User: What surface does this antibody Fv cover on its target, a NIPSNAP domain-containing protein from Paenibacillus larvae?

Target: MYKVFIEYKILEEFCEHYMDFMKIQTEKHGITWMEGTDQPLLFVELWDNVSLEEFETMKKERKAPSHPEWGKLEGWVKGGLSKLHIWHFKVL

Starting Fv: VH: DVQLQESGPSLVKPSQTLSLTCSVTGDSITNDLWSWIRKFPGNRLEYMGFVLYGGGAIYNPSLKSRISITRDTSKNQYYLDLNSVTTEDTATYYCANYHLDYWGQGTLVTVSA VL: DIVLTQSPATLSVTPGNSVSLSCRASQSVLQFLHWYQQKSHESPRLLIKYASERASGIPSRFSGSGSGTDFTLSINSVETEDFGMYFCQQDMFQPPTFGGGTKLEIK

Co-folded model of the target and the binder:
Amino acid sequence: MYKVFIEYKILEEFCEHYMDFMKIQTEKHGITWMEGTDQPLLFVELWDNVSLEEFETMKKERKAPSHPEWGKLEGWVKGGLSKLHIWHFKVL
Amino acid sequence: DVQLQESGPSLVKPSQTLSLTCSVTGDSITNDLWSWIRKFPGNRLEYMGFVLYGGGAIYNPSLKSRISITRDTSKNQYYLDLNSVTTEDTATYYCANYHLDYWGQGTLVTVSA
Amino acid sequence: DIVLTQSPATLSVTPGNSVSLSCRASQSVLQFLHWYQQKSHESPRLLIKYASERASGIPSRFSGSGSGTDFTLSINSVETEDFGMYFCQQDMFQPPTFGGGTKLEIK
């Protein structure tokens, strides 16, 4: 069983746009989407059942400002998509 | 300007724990992911591990249960503990952010009886 | 672990000439390959990120190319301040790994 863990901070001025976008994405993809309880604007995504090949594609897409959907986050993530962090984990 | 500075002992005896502190100025440590890197004699670099936004850490498997990386957000510092050191742990230790944009000056730690 | 092999180990060059440094990954890292310079008695400095993007403040004589397994750092018209060690690093897969380095020295 494999999961993807994604974390990043959102600029306060874009939080409403980000939240509207992610409400759609979480429903579409079944993402577990969370905000830090003691760190406002820190967000985490957990994606279930992601193969290594799917992760490689996902990392490329999530880090690409040119991606037609996920690229929107380039302007919303503090420090841009270079500060969006994404890893693949095996569930033990 | 983000600046990082390592501090700690320059000499550690075998079997002891190597403990280093990285002091970060110019930004809050909650705004990035923070790592420890070491450079062995002969110019070999090793990415030791890093601390996530939430304070959890991810470690190089080569260091397994010997390594601990922690932080104190109130002091704007993060730490390296490396247990059970041997002479093979002699290296220059750097603190840096995860993406390696910012590096400390580095501190040479010698492990010798 | 992903092994990064840098060649040559040492590169001697007369200032004003151009050089290319090679980094080869043991498996594809896509574009998640970065280049660092380390001069004597200094900390490493990020030069190129994501194979080809210059970091802030890096002179245009530095450029990077490649993807997948084969990567090149190019220095056009080497200046005396460019001598030192150059390392590649990948962060596609955990743990991040470094190449063994190329020493750029005066001919």
């Amino acid at each position: 069983m494999y999961k993807v863990f994604i974390e990043y901070k959102i600029l306060e001025e874009f939080c409403e746009h980000y939240m509207d976008f992610m409400k759609i994405q979480t429903e579409k993809h079944g993402i577990t989407w969370m905000e830090g309880t003691d760190q406002p604007l820190l967000f985490v995504e957990l994606w279930d059942n992601v193969s290594l090949e799917e992760f490689e594609t996902m990392k490329k897409e999530r880090k690409a400002p040119s991606h037609p959907e996920w690229g929107k986050l380039e302007g919303w993530v503090k420090g841009g998509l270079s500060k969006l962090h994404i890893w693949h984990f095996k569930v033990l | 300007d983000v600046q990082l500075q390592e501090s700690g002992p320059s000499l550690v005896k075998p079997s002891q724990t190597l403990s280093l502190t990285c002091s970060v100025t110019g930004d809050s440590i909650t705004n990035d992911l923070w790592s420890w890197i070491r450079k062995f004699p002969g110019n070999r670099l090793e990415y030791m591990g890093f601390v996530l936004y939430g304070g959890g850490a991810i470690y190089n498997p080569s260091l397994k249960s010997r390594i601990s990386i922690t932080r104190d957000t109130s002091k704007n510092q993060y730490y390296l503990d490396l247990n059970s050191v041997t002479t093979e742990d002699t290296a220059t230790y750097y603190c840096a952010n995860y993406h390696l944009d910012y590096w400390g000056q580095g501190t040479l730690v010698t492990v010798s009886a | 672990d992903i092994v990064l092999t840098q060649s040559p180990a040492t590169l001697s060059v007369t200032p004003g000439n151009s050089v290319s440094l090679s980094c080869r990954a043991s498996q594809s890292v896509l574009q998640f390959l970065h280049w660092y310079q380390q001069k004597s008695h200094e900390s490493p400095r990020l030069l190129i990120k994501y194979a080809s993007e210059r970091a802030s403040g890096i002179p245009s004589r530095f450029s990077g190319s490649g993807s997948g397994t084969d990567f090149t750092l190019s220095i056009n018209s080497v200046e005396t301040e460019d001598f030192g060690m150059y390392f590649c690093q990948q962060d596609m897969f955990q743990p991040p790994t470094f190449g063994g380095g190329t020493k750029l020295e005066i001919k």

Model: It covers several strands, nearby loops and an adjoining helical stretch, a mix of aromatic and charged side chains. All structures and outcomes here are computed by structure prediction, with nothing measured in a lab. Numbering is sequential along each chain, not an antibody scheme. Each variant is compared with the working design, the best so far.

User: Light-chain Tyr50 in CDR-L2 rests against target Ser82. What does Tyr50 to Phe do?

Model: Predicted affinity drops sharply, and no reliable binding pose emerges. Only a hydroxyl is removed, and it makes no evident hydrogen bond to the target, so the contacts leave this unexplained.

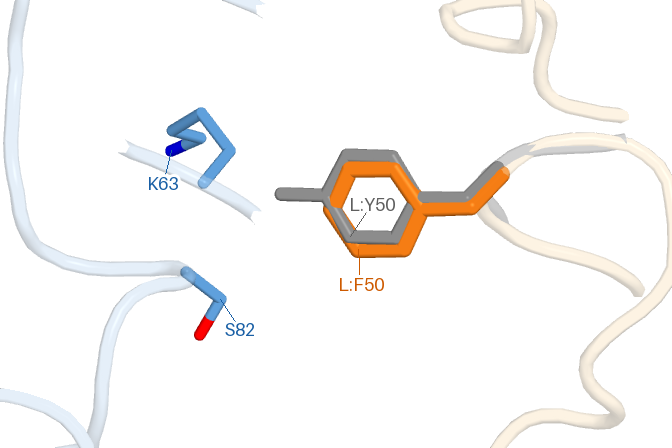
Light-chain Tyr50 to Phe on the earlier pose, with the old side chain gray, the new one orange, and target Lys63 and Ser82 blue. Each close-up shows one of several predicted models, with close polar atoms joined by dashes; the discussion ignores those that don't recur across predictions.

User: And heavy-chain Leu52 to His? This CDR-H2 leucine lies against target Glu7 and Trp87.

Model: That is computed to be unfavorable. Histidine only grazes Glu7 and leaves Trp87, and heavy-chain Tyr53 loses its backbone hydrogen bond to Glu7. A flat, polar ring probably fills this space less well.

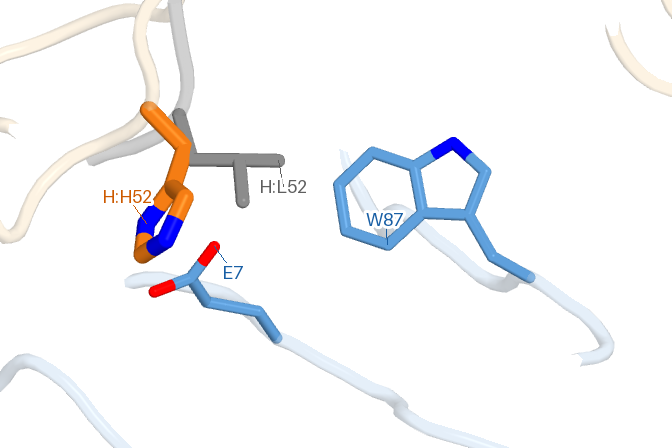
Heavy-chain Leu52 to His, with target Glu7 and Trp87.

User: What about light-chain Leu30 to Ile, Phe93 to Leu and Gln94 to Leu together? Leu30 brushes target Glu56 and Lys60, while in CDR-L3 Phe93 contacts Glu56 and Gln94 contacts Trp87.

Model: Predicted affinity increases greatly, and this becomes the working design. Ile30 settles against Glu56, Leu93 reaches target Leu52 and Phe55, and Leu94 spans Trp87 and Phe89. Covering more nonpolar surface plausibly helps, though no single change can be credited.

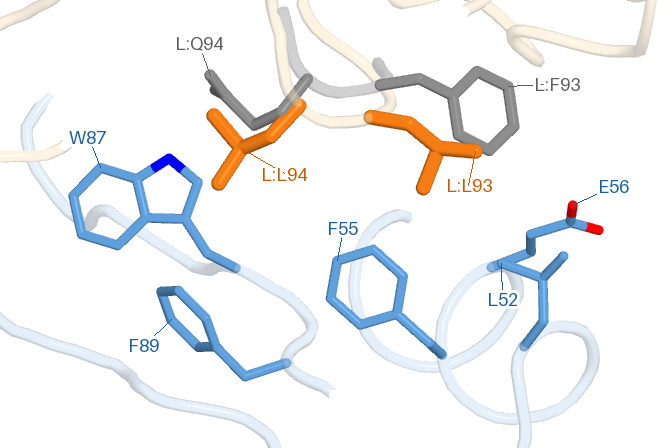
Light-chain Phe93 to Leu and Gln94 to Leu, with target Leu52, Phe55, Glu56, Trp87 and Phe89.

User: Light-chain Ser28 in CDR-L1 just skims target Glu56. How does Ser28 to Tyr fare?

Model: Predicted affinity is about the same, so serine stays. Tyrosine also only skims Glu56, suggesting a peripheral position, and heavy-chain His99 stops packing against target His85.

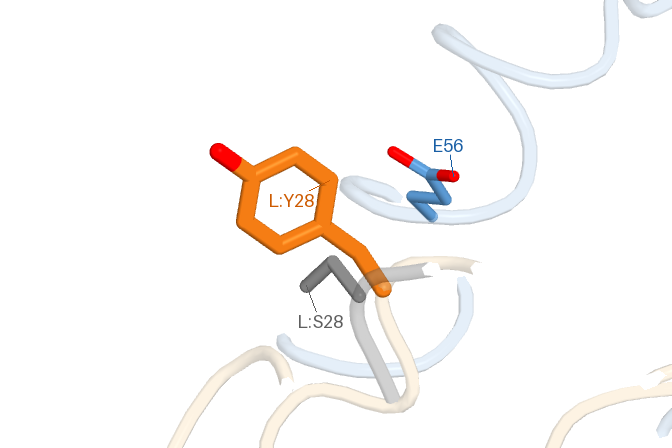
Light-chain Ser28 to Tyr, with target Glu56.

User: Take heavy-chain Asp32 to Gln and Leu52 to Asn, with light-chain Phe32 to Ile. Asp32 forms a salt bridge with target Lys83, Leu52 now touches Phe5, Glu7 and Trp87, and Phe32 lies along Lys59, Lys60 and Lys63.

Model: The combination is predicted to destabilize the complex severely, leaving no trustworthy pose. It removes a charge, a nonpolar side chain and an aromatic ring at once, and any of these could matter.

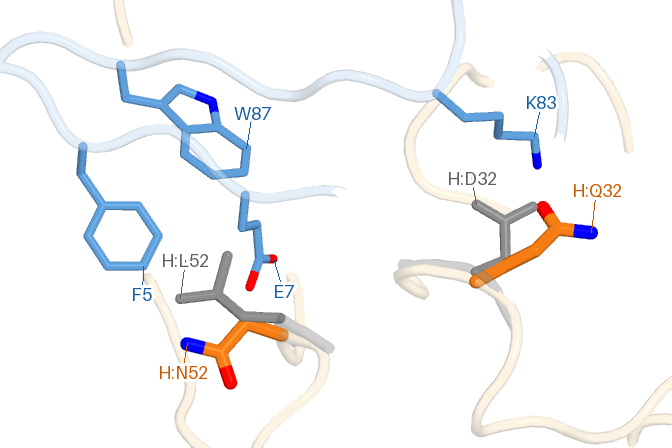
Heavy-chain Leu52 to Asn and Asp32 to Gln on the earlier pose, with target Phe5, Glu7, Lys83 and Trp87.

User: Light-chain Leu93 sits against target Leu52 and Phe55. What follows from Leu93 to Tyr?

Model: The change is computed to be roughly neutral and is not kept. Tyrosine instead packs against Glu56 and hydrogen-bonds to it, while a few contacts appear elsewhere, including heavy-chain Asn31 with target Lys9. The gains may offset the lost nonpolar packing.

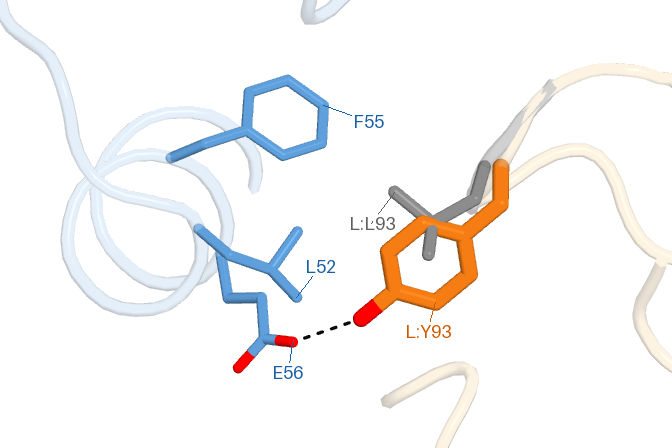
Light-chain Leu93 to Tyr, with target Leu52, Phe55 and Glu56.

User: In CDR-H3, heavy-chain His99 hydrogen-bonds to the backbone of target Ser82, and both bonds to and packs against His85. What about His99 to Asn?

Model: Predicted affinity is higher, and Asn99 joins the working design. It keeps the Ser82 bond but gives up His85, while heavy-chain Asn31 gains a hydrogen bond to target Lys9. The smaller amide may let neighboring loops settle better, though the contacts alone do not establish why.

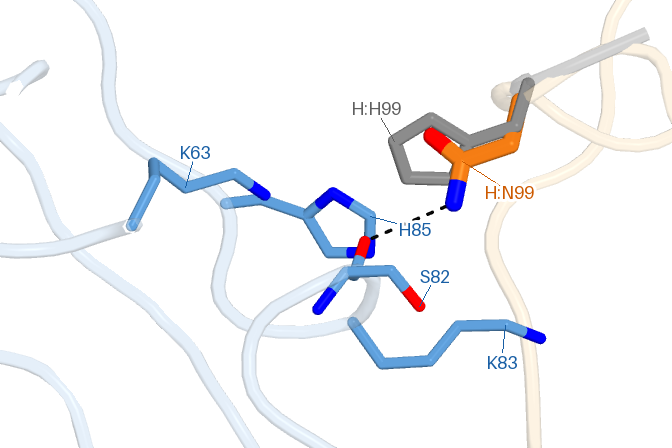
Heavy-chain His99 to Asn, with target Lys63, Ser82, Lys83 and His85.

User: And light-chain Leu94 to Phe, where leucine touches target Trp87 and Phe89?

Model: Predicted affinity decreases. Phenylalanine finds no lasting contact, and heavy-chain Leu52 and Tyr53 lose contacts with target Glu7 and Tyr8. The ring may be too bulky here, disturbing the heavy chain's fit.

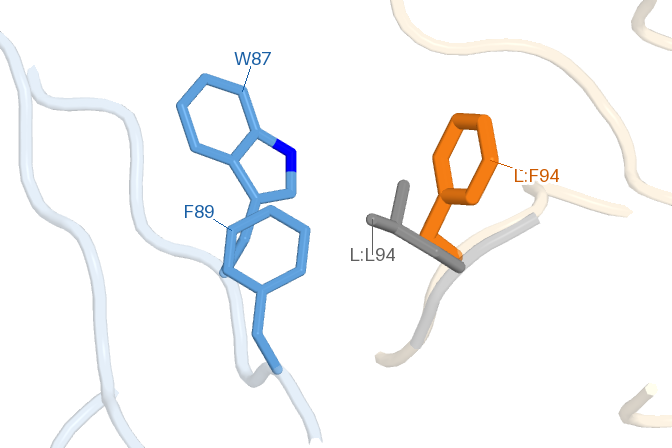
Light-chain Leu94 to Phe, with target Trp87 and Phe89.

User: Consider heavy-chain Asp32 to Tyr and Leu33 to Phe, plus light-chain Met92 to Leu. Asp32 pairs with target Lys83, Leu33 covers His85 and Trp87, and Met92 contacts Phe55, Glu56 and Lys59.

Model: This is computed to be highly unfavorable, and the Fv cannot be placed with confidence. A lost salt bridge or crowding by two new rings could be responsible, but the changes cannot be separated.

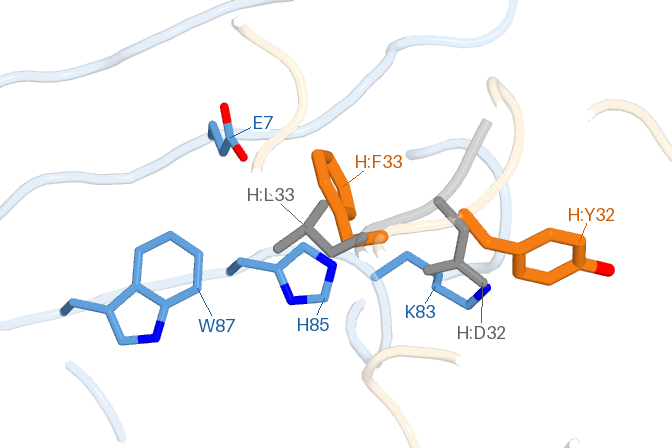
Heavy-chain Leu33 to Phe and Asp32 to Tyr on the earlier pose, with target Glu7, Lys83, His85 and Trp87.

User: Heavy-chain Tyr53 touches target Glu7, Tyr8, Lys9, Leu42 and His85, and its backbone hydrogen-bonds to Glu7 and Gln39. What does Tyr53 to Gln do?

Model: It is predicted to destabilize the complex. Glutamine keeps the backbone bonds and adds a hydrogen bond to Glu7, but packs only against Leu42. One new bond apparently cannot replace the ring's broad coverage.

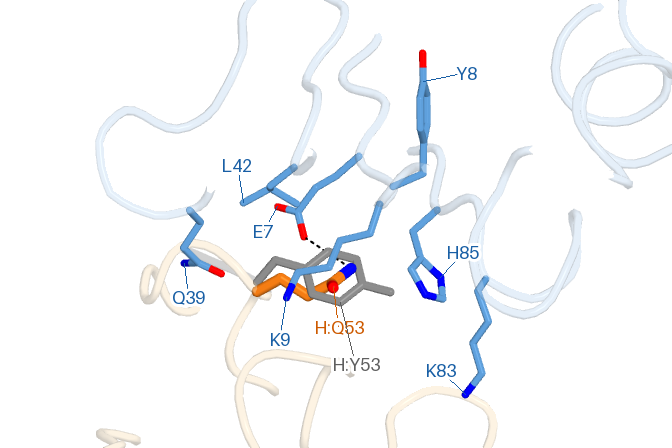
Heavy-chain Tyr53 to Gln, with target Glu7, Tyr8, Lys9, Gln39, Leu42, Lys83 and His85.

User: Heavy-chain Phe50 leans on target Trp87. How about Phe50 to Tyr?

Model: Predicted affinity is much lower. Tyrosine still packs there and hydrogen-bonds to Trp87, but heavy-chain Tyr98 loses its own bond to that residue, and heavy-chain Leu52 leaves target Glu7. Tryptophan has just one side-chain donor, so the added hydroxyl may displace a better-placed partner.

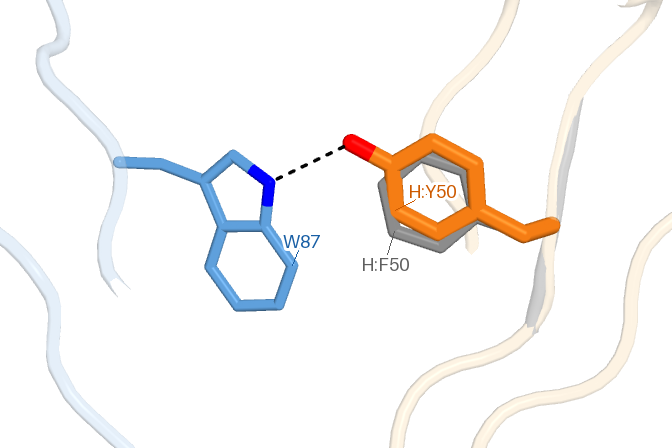
Heavy-chain Phe50 to Tyr, with target Trp87.

User: What of heavy-chain Asn31 to Tyr and Tyr53 to Gln, with light-chain Tyr50 to Met? Asn31 hydrogen-bonds to target Lys9 and Lys78, Tyr53 covers the patch around Glu7, and Tyr50 now only brushes Lys63 and Ser82.

Model: Predicted affinity decreases steeply. Tyr31 contacts both lysines without hydrogen bonds, Gln53 packs only against Leu42, and Met50 has no persistent contact. Heavy-chain Thr30 also loses its backbone bond to Lys9. Gln53 is unfavorable alone in the predictions, and the lost bonds may add to that.

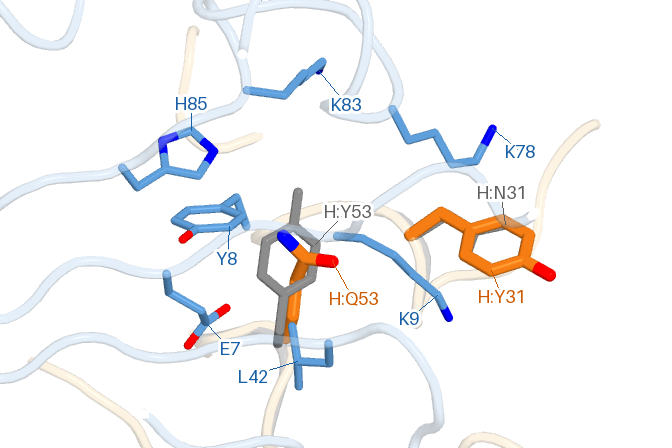
Heavy-chain Tyr53 to Gln and Asn31 to Tyr, with target Glu7, Tyr8, Lys9, Leu42, Lys78, Lys83 and His85.

User: Suppose heavy-chain Leu33 to Val and Tyr53 to Lys come with light-chain Phe32 to His. The originals cover target His85 and Trp87, the Glu7 patch, and the three helical lysines, respectively.

Model: Together they are predicted to destabilize the complex greatly. Val33 loses Trp87, and His32 retains only Lys59. Lys53 hydrogen-bonds to His85 and the Lys83 backbone but leaves Tyr8 and Lys9. Thinner packing across all three sites is a likely cause.

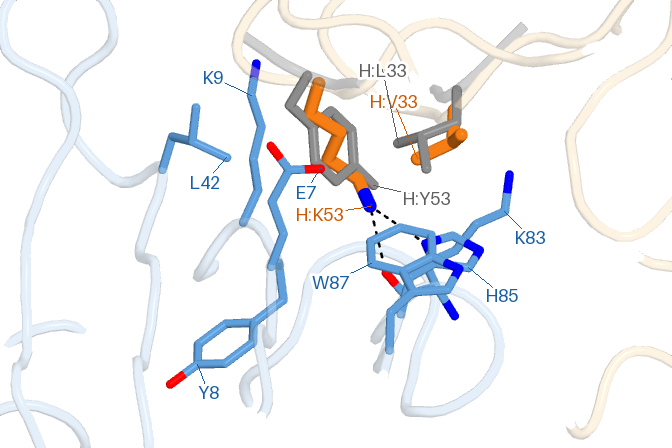
Heavy-chain Tyr53 to Lys and Leu33 to Val, with target Glu7, Tyr8, Lys9, Leu42, Lys83, His85 and Trp87.

User: And heavy-chain Thr30 to Glu and Phe50 to Ile, with light-chain Asp91 to Trp? The Thr30 and Asp91 backbones hydrogen-bond to target Lys9 and Lys59, respectively, and Phe50 touches Trp87.

Model: Predicted affinity is far lower, with no dependable pose. Losing the ring beside Trp87 or crowding CDR-L3 with tryptophan might explain it, but neither is isolated.

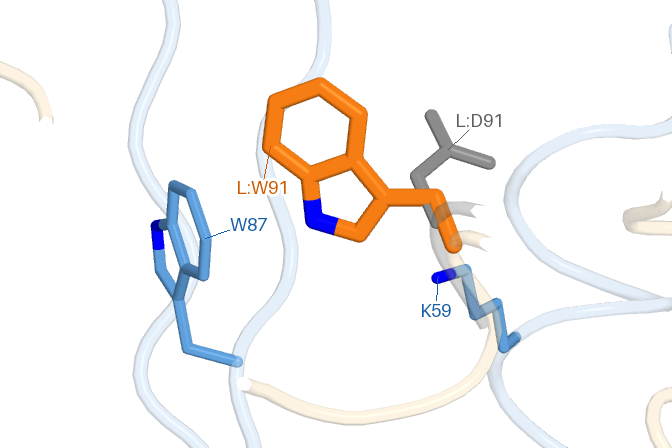
Light-chain Asp91 to Trp, with target Lys59 and Trp87.

User: Light-chain Phe32 lies along target Lys59, Lys60 and Lys63. What happens with Phe32 to Trp?

Model: Predicted affinity is essentially unchanged, and phenylalanine remains. Tryptophan covers the same lysines, whose long hydrocarbon stems seem to suit either ring. Light-chain Met92 loses Lys59, while heavy-chain Tyr53 and Gly54 gain hydrogen bonds, perhaps balancing it.

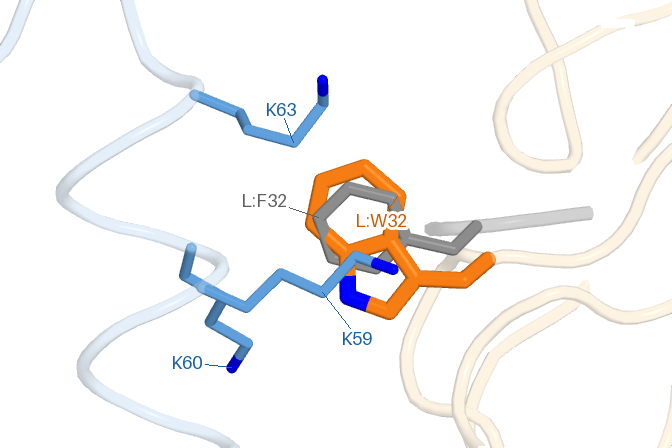
Light-chain Phe32 to Trp, with target Lys59, Lys60 and Lys63.

User: What about light-chain Ile30 to His, where isoleucine contacts target Glu56 and Lys60?

Model: Predicted affinity holds about level, so Ile30 stays. Histidine packs against Glu56 and hydrogen-bonds to it but leaves Lys60, apparently an even trade.

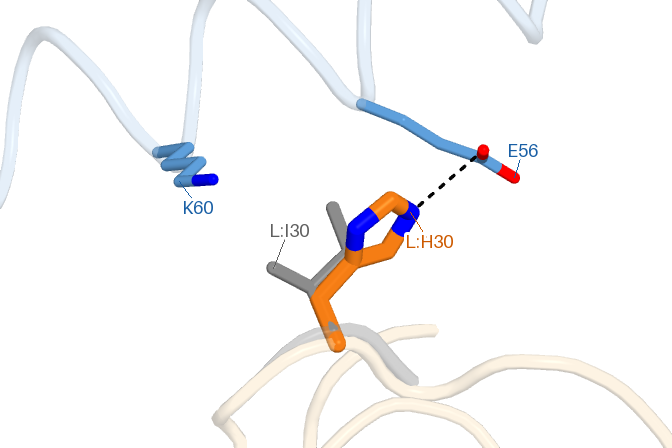
Light-chain Ile30 to His, with target Glu56 and Lys60.

User: How do heavy-chain Phe50 to Val, Tyr53 to Lys and Gly54 to Ile fare? Phe50 meets target Trp87, Tyr53 covers the Glu7 patch, and Gly54 grazes Glu7, Gln39 and Leu42.

Model: They are computed to be strongly unfavorable. Ile54 gains packing against Phe5 and Leu42 and a backbone bond to Glu7, but Val50 has no stable contact, and Lys53 stops packing against Tyr8, Lys9 and His85. Losing two rings probably outweighs the gains.

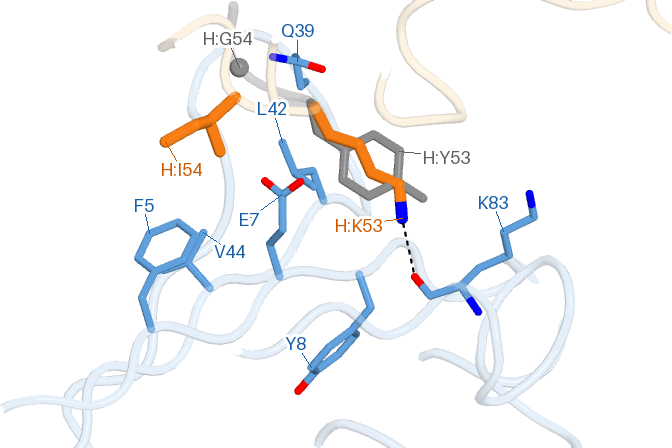
Heavy-chain Tyr53 to Lys and Gly54 to Ile, with target Phe5, Glu7, Tyr8, Gln39, Leu42, Val44 and Lys83.

User: Which design comes out best?

Model: It carries light-chain Leu30 to Ile, Phe93 to Leu and Gln94 to Leu, plus heavy-chain His99 to Asn. Its interface is modelled with confidence, and its predicted affinity is far higher than the starting design's.

Final Fv: VH: DVQLQESGPSLVKPSQTLSLTCSVTGDSITNDLWSWIRKFPGNRLEYMGFVLYGGGAIYNPSLKSRISITRDTSKNQYYLDLNSVTTEDTATYYCANYNLDYWGQGTLVTVSA VL: DIVLTQSPATLSVTPGNSVSLSCRASQSVIQFLHWYQQKSHESPRLLIKYASERASGIPSRFSGSGSGTDFTLSINSVETEDFGMYFCQQDMLLPPTFGGGTKLEIK

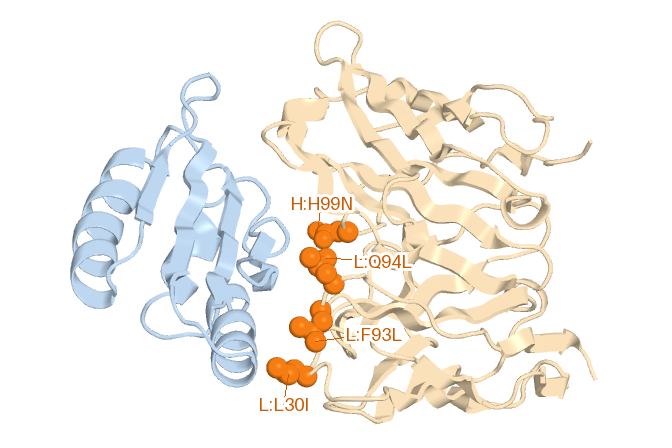
The final complex, with the target pale blue, the binder pale orange and side chains that differ from the start as orange spheres.

User: What does this target want from a binder?

Model: The predictions favor close, largely nonpolar packing around target Trp87, supplied by heavy-chain Leu33, Phe50, Leu52 and Tyr98 and light-chain Leu94, with Tyr98 also hydrogen-bonding to it. They favor tyrosine at heavy-chain 53 to span the patch around Glu7.

Along the target's loops and at Lys9, the favored design is polar: heavy-chain Asn31 bonds to Lys9 and Lys78, Asp32 pairs with Lys83, and Asn99 holds the Ser82 backbone. Asn31 and Asp32 are only changed in combinations, so their individual importance is uncertain.

The helical side allows more choice: Phe or Trp at light-chain 32 against the lysines, Ile or His at 30, and Leu or Tyr at 93.

The predictions argue against a hydroxyl on heavy-chain Phe50, removing the one on light-chain Tyr50, histidine at heavy-chain 52, phenylalanine at light-chain 94, and trading the heavy-chain Tyr53 ring for a flexible polar side chain, even one that adds a hydrogen bond.